Editing a nanobody against a HigA2-like protein

The surface covered by this nanobody had two neighbouring parts: the face of a helix near the target's N-terminus, and a strand whose backbone was available for hydrogen bonding. The target was a HigA2-like helix-turn-helix domain-containing protein from Nocardia, and the sequence used may be one domain of it. All structures and outcomes here are predictions about the interface, with no experiments behind them.

Target sequence: MSALDLKVRLQFATAIWDRISELELSGVEAAARLGCGSTEITRIKQQKVEGFSVSKLCEWAEKLRLDVDVVFTGPSTDAHAERRHA

Starting nanobody: QVQLVESGGGLVQPGGSLRLSCAASGSDISRRAMGWYRQAPGKQRELVAHISTLGITNYADSVKGRFTISRDNAKNTVYLQMNSLKPEDTAVYYCNEARFYLLLRARPRDGGGGSWGQGTQVTVSS

Predicted complex (target, then binder):
């Protein structure tokens, strides 16, 4: 698994857990909403993403009614150039 | 409905420090990821720092190592400690719920988005 792939999965897991928290879902309710087991919810919270594809994480974001766009940063060592990824 | 009031901005020389505060009311932010954004004249608003509900932080590359986001859930407040300020940091700074995780932008489909406050002006000039 590439470093970028891992980084994307970790950020998906963070966004999904923050959404579960915003909706005030219990682990059981979140599992039911996502159509998964409570073990998967625990792994999301713990940032243990090796078992989840990006496709699965996208599917779970959809079930939480969360629209997700992937944002790319350009190659730059100059702080002035960092505004392109907003 | 969350109402957000930013404060702590001002005029400083390069290399200076400021601490911004974001006082929230009308809702408990302890279950919300929060972020600091900035907007320079003629530019789009951009995320500079993010803190998750679990305390995981992320920073834009341009501020990494110089800025620190933190939260005090008991005071319903988010902070941005800004050190080693540069002229490029000049902007109006806003806090809001964080929908932007550096490589991802996440938005609730139901049209929910936090209201923006007035912001606080930070000006870094010699």

Residues are numbered sequentially along each chain, without an antibody scheme. At the start, the binder's CDR1, CDR2 and Tyr101 gathered around the helix bearing target Asp18, while CDR3 residues 103 to 109 ran alongside target Arg65 to Val71. Each mutant was made from, and compared with, the working design, meaning the best one so far.

Mutant 1. L54W enlarged a CDR2 leucine that lay against target Trp17 and Lys45. The edit was predicted to impair binding. The nanobody could no longer be placed reliably, so its new contacts were unknown, but the indole may have been too bulky for the site.

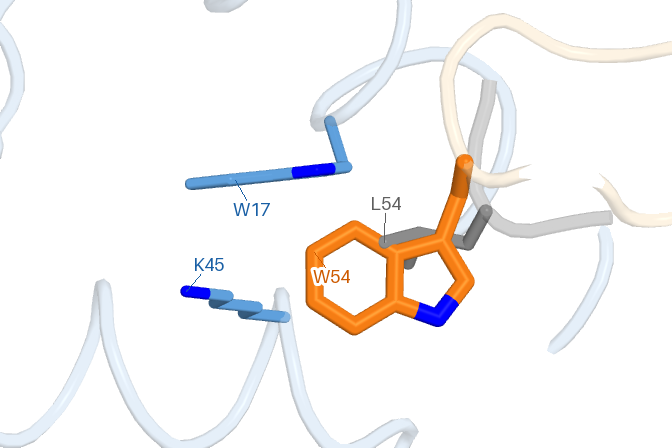
L54W beside target Trp17 and Lys45, with the old side chain in gray, the new one in orange and target residues in blue. Here and below, any dashes link polar atoms that lie close in one sampled model; some don't hold up in repeat predictions, and the text doesn't count them.

Mutant 2. L54Y put tyrosine in the same spot, next to target Trp17 and Lys45. This mutant was inferior by the score. It too lacked a dependable binding mode, suggesting that large, rigid rings fitted here less well than leucine.

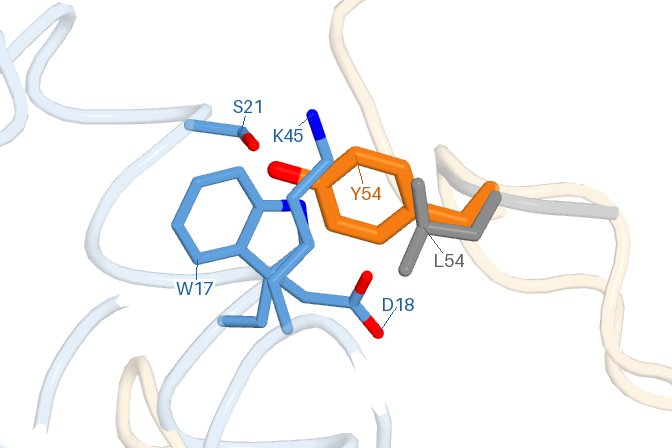
L54Y laid onto the earlier design's pose, with target Trp17, Asp18, Ser21 and Lys45.

Mutant 3. R107M removed the charge from a CDR3 residue whose backbone hydrogen-bonded to that of target Asp67. Predicted binding was essentially unchanged, and the working design kept arginine. Met107 made the same bond, probably because a link between backbones asks little of the side chain.

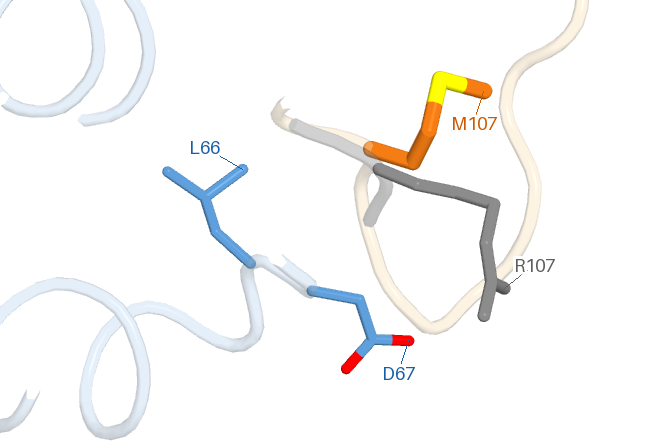
R107M with target Leu66 and Asp67.

Mutant 4. S52N lengthened a CDR2 serine that only grazed target Thr14 and Asp18. By the score, the result was inferior. No trustworthy arrangement of the complex emerged. A residue with little contact can still have little room, which may have been true here.

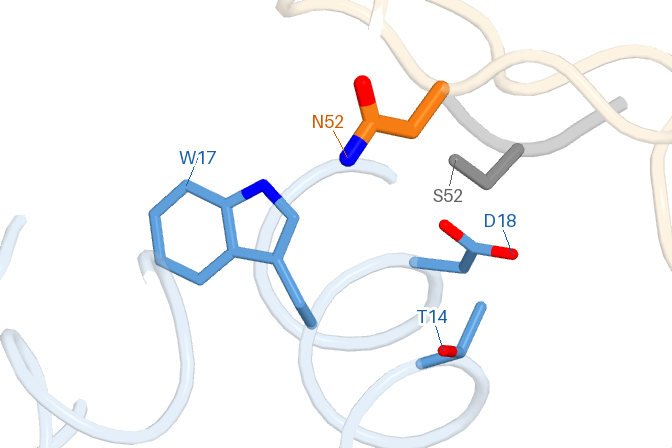
S52N near target Thr14, Trp17 and Asp18.

Mutant 5. L103Q and R109Y changed two CDR3 residues. Leu103 had rested against target Lys7 and Gln11, with its backbone bonded to Gln11 and Val71. Arg109 had formed salt bridges to target Glu62 and Asp67 and a backbone bond to Arg65. The pair was predicted to impair binding, and the docking became uncertain. Lost hydrophobic contact or lost charge pairing could each have been responsible.

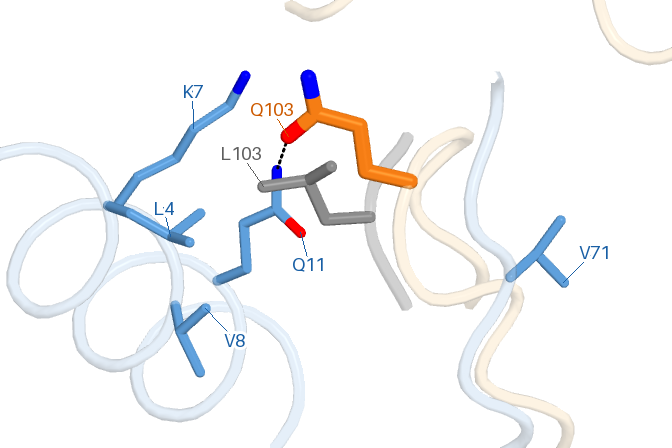
L103Q among target Leu4, Lys7, Val8, Gln11 and Val71.

Mutant 6. I56A shortened a CDR2 residue touching target Gln47, while R105K replaced a CDR3 arginine joined to target Asp69 by a backbone bond and a salt bridge. The mutant scored as inferior. With no reliable model of its contacts, the smaller nonpolar surface at 56 could not be separated from lysine's shorter reach at 105.

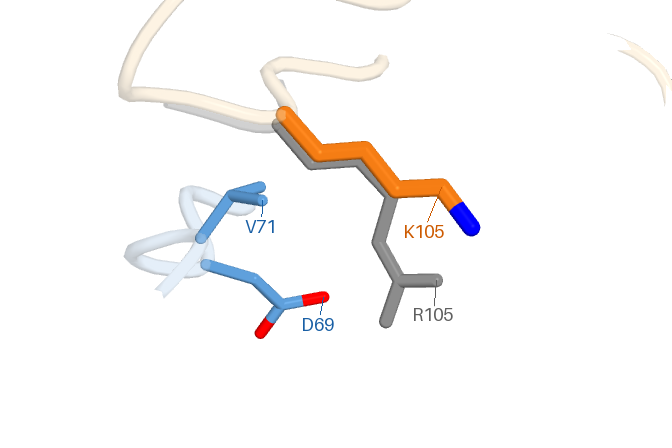
R105K with target Asp69 and Val71.

Mutant 7. F100M exchanged a CDR3 ring lying against target Val71 for a flexible chain. Binding was predicted to suffer. The nanobody's position was left in doubt; perhaps the flat ring supported the loop in a way methionine could not.

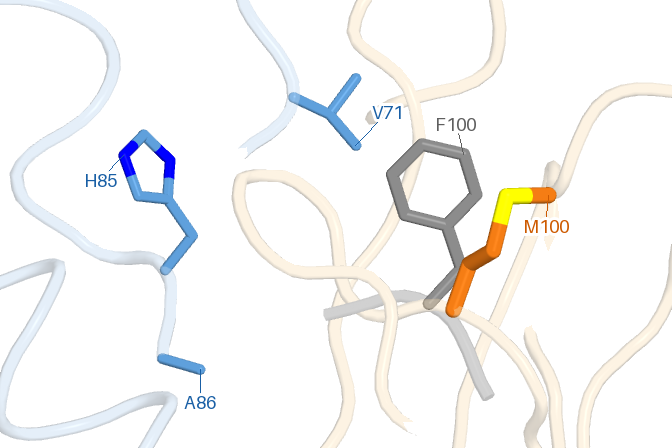
F100M near target Val71, His85 and Ala86.

Mutant 8. R31G removed a CDR1 side chain that leaned on target Glu24. The score placed this mutant below the working design, and no convincing complex was obtained. Glycine gave up a positive charge near an acidic residue and may also have loosened the loop.

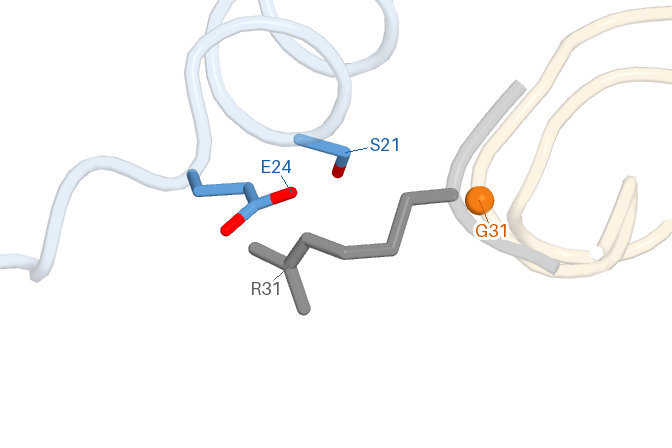
R31G with target Ser21 and Glu24.

Mutant 9. S52E and L103K introduced charges at the serine bordering target Thr14 and Asp18 and at the leucine against target Lys7 and Gln11. Together they were predicted to impair binding. New contacts could not be assigned, though each edit plausibly brought like charges together: glutamate near Asp18, and lysine near Lys7.

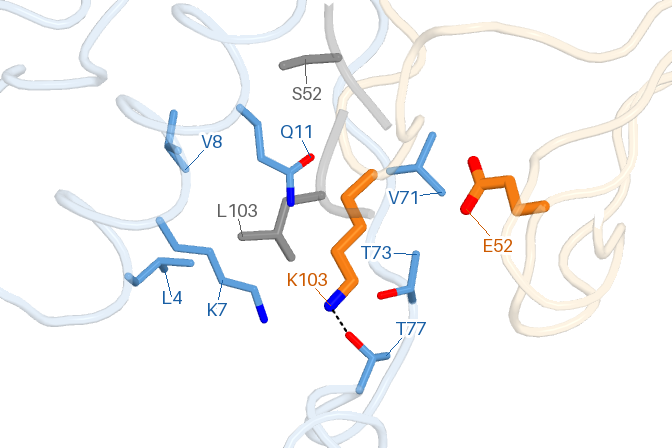
L103K and S52E, with target Leu4, Lys7, Val8, Gln11, Val71, Thr73 and Thr77.

Mutant 10. S52D and D110N altered two lightly engaged residues, Ser52 near target Thr14 and Asp18, and CDR3 Asp110 near target Arg19. The combination was inferior by the score and had no well-defined placement. Repulsion from Asp18 or a lost attraction to Arg19 might have contributed.

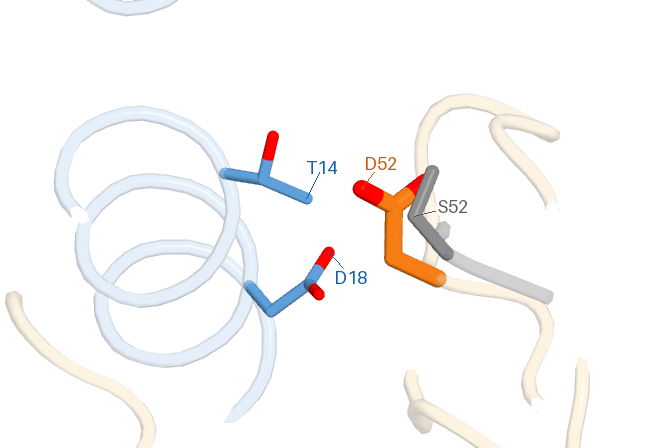
S52D laid onto the earlier design's pose, with target Thr14 and Asp18.

Mutant 11. L103V shortened the leucine beside target Lys7 and Gln11 while keeping it hydrophobic. This was predicted to impair binding, and the modelled complex was unreliable. As a lone edit, it showed that being nonpolar was not enough at 103. Leucine's reach or branching pattern probably mattered.

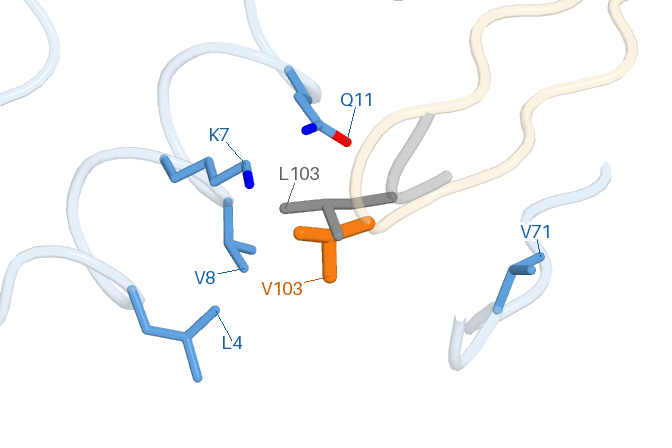
L103V among target Leu4, Lys7, Val8, Gln11 and Val71.

Mutant 12. S52Y placed a ring at the serine near target Thr14 and Asp18, and L104M replaced a CDR3 leucine nestled among target Gln11, Phe12, Val68 and Val70. The outcome was inferior by the score, with the binding mode unresolved. Crowding at 52 would fit all the larger residues tried there, so the effect of methionine itself remained unknown.

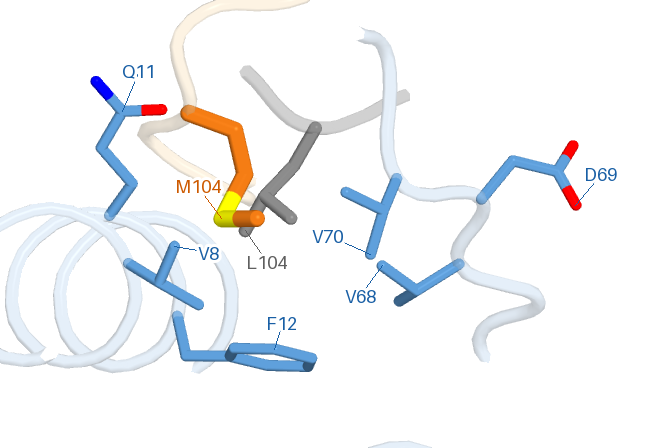
L104M laid onto the earlier design's pose, with target Val8, Gln11, Phe12, Val68, Asp69 and Val70.

Mutant 13. R31E reversed the charge next to target Glu24, and L54H put a polar ring in place of the leucine against target Trp17 and Lys45. Predicted binding was impaired, so the starting sequence remained the working design. The contacts could not be trusted, but charge repulsion at 31 and a poorer fit at 54 were both plausible.

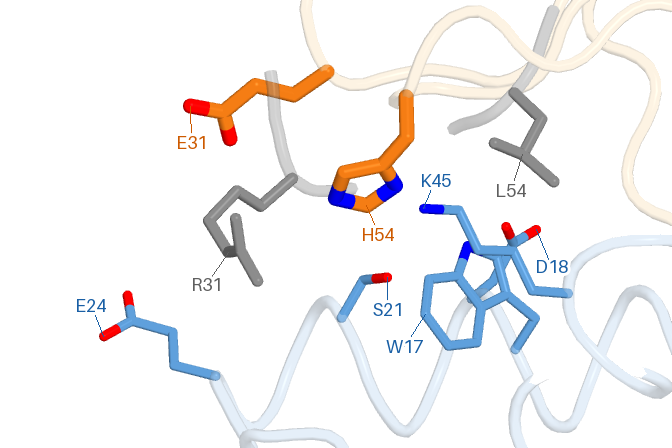
L54H and R31E, with target Trp17, Asp18, Ser21, Glu24 and Lys45.

Mutant 14. G114L added a side chain in the glycine run late in CDR3, at a position without lasting target contact. The mutant was superior by the score and became the working design. Leu114 made no lasting contact either. Elsewhere, the salt bridge to target Asp69 passed from binder Arg105 to Arg107, and binder Pro108 gained contact with target Leu66. Direct contact did not explain the gain; leucine may have restricted a floppy loop.

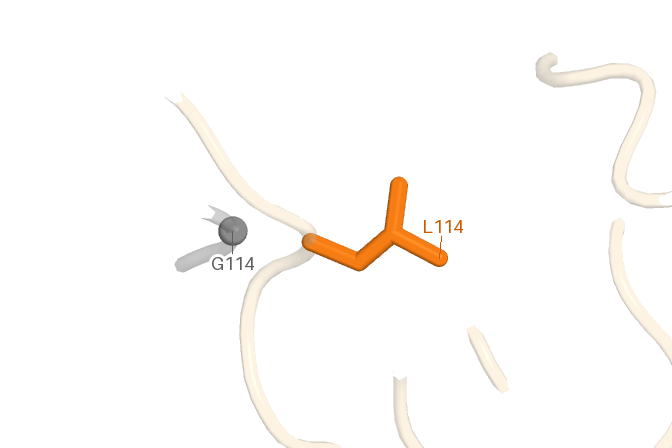
G114L, with no target residue close enough to be drawn.

Mutant 15. A106L enlarged an alanine touching target Leu66, and R107E reversed the charge of the arginine that now paired with target Asp69. These edits were predicted to impair binding and were dropped. Leu106 reached target Ala15 and Val68 instead, while binder Leu104 lost Val68. Glu107 kept the backbone bond to target Asp67 but lost the salt bridge. Competition between the leucines, an acid beside an acidic strand, or both could have caused the decline.

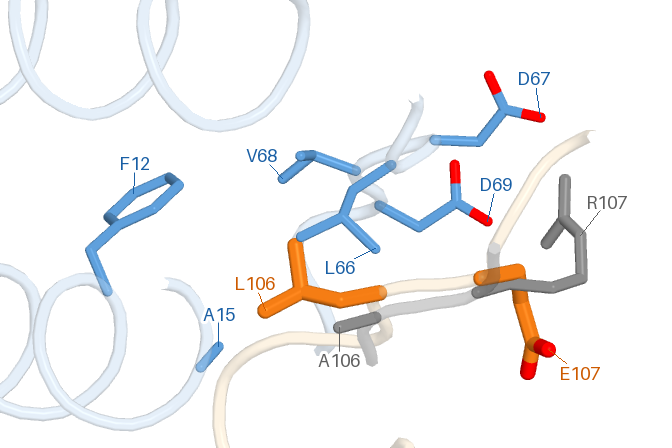
A106L and R107E, with target Phe12, Ala15, Leu66, Asp67, Val68 and Asp69.

Mutant 16. F100Y added a hydroxyl to Phe100, which had no persistent target contact in the working design, and L102G removed a side chain that brushed target Gln11 and Val71. The pair was predicted to improve binding greatly, and both edits were carried forward. Tyr100 lay against target Arg84, Gly102 just skimmed Gln11, and binder Tyr101 settled against target Asp18. Binder Thr53, Leu103 and Pro108 lost packing contacts with target Ser21, Gln11 and Arg19, respectively. Tyrosine often pairs well with arginine, and glycine may have let the loop relax, but neither edit was tested alone.

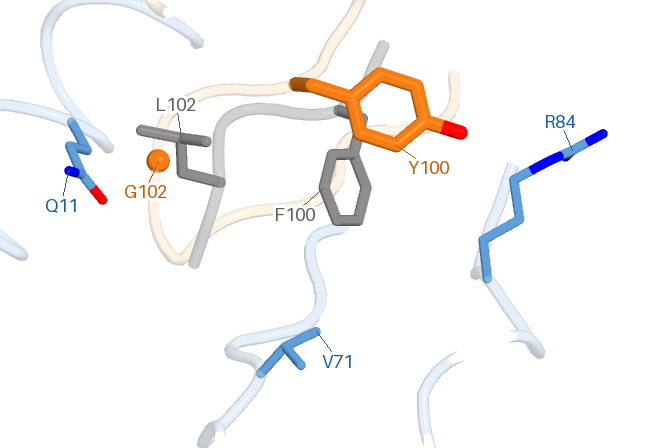
F100Y and L102G, with target Gln11, Val71 and Arg84.

Mutant 17. Y101P and R107L replaced two CDR3 residues. Tyr101 had covered target Thr14, Ala15 and Asp18, hydrogen-bonding to Asp18 and, through its backbone, to Gln11. Arg107 had bonded to the target's Asp67 backbone and by now touched Ala86. The mutant was far inferior by the score and was discarded. Pro101 held no stable contact and the nanobody shifted: binder Tyr100 moved onto target Gln11 and Thr14, the Leu104 backbone bonded to Gln11, and Ala106 left target Leu66. Leu107 kept its backbone bond. Proline, lacking both the aromatic ring and a backbone NH, was the likelier cause given the earlier tolerance of R107M, though it was not isolated.

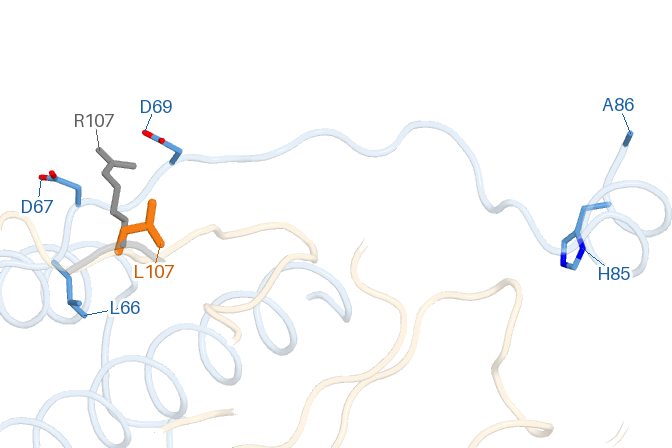
R107L with target Leu66, Asp67, Asp69, His85 and Ala86.

The best design overall was mutant 16, carrying F100Y, L102G and G114L. It was far superior to the start by the score, although its interface was predicted with only moderate confidence.

Final nanobody: QVQLVESGGGLVQPGGSLRLSCAASGSDISRRAMGWYRQAPGKQRELVAHISTLGITNYADSVKGRFTISRDNAKNTVYLQMNSLKPEDTAVYYCNEARYYGLLRARPRDGGGLSWGQGTQVTVSS

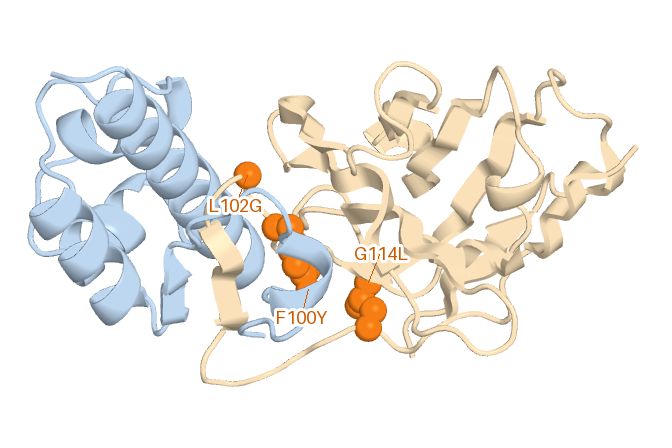
The whole final complex, with the target in pale blue, the binder in pale orange and side chains that differ from the start as orange spheres.

For this target, the predictions favored a CDR3 whose backbone at 103, 105, 107 and 109 paired with target Val71, Asp69, Asp67 and Arg65. Along it, the best design kept leucine at 103, leucine at 104 against target Phe12, Val68 and Val70, and a small alanine at 106. Its charges complemented the target's: binder Arg109 met Glu62 and Asp67, Arg99 met Glu22, and Asp110 met Arg19 and Arg65.

On the helical side, binder Tyr101 and Thr53 hydrogen-bonded to target Asp18, and the predictions preferred a small serine at 52, leucine over aromatic rings at 54, and arginine at 31. They argued against shortening Leu103 and, less directly because those edits came in pairs, against proline at 101 or acids near the target's acidic residues. The predicted gains came from keeping the main contact residues and editing the loop around them, with leucine at 114 and with tyrosine at 100 accompanied by glycine at 102.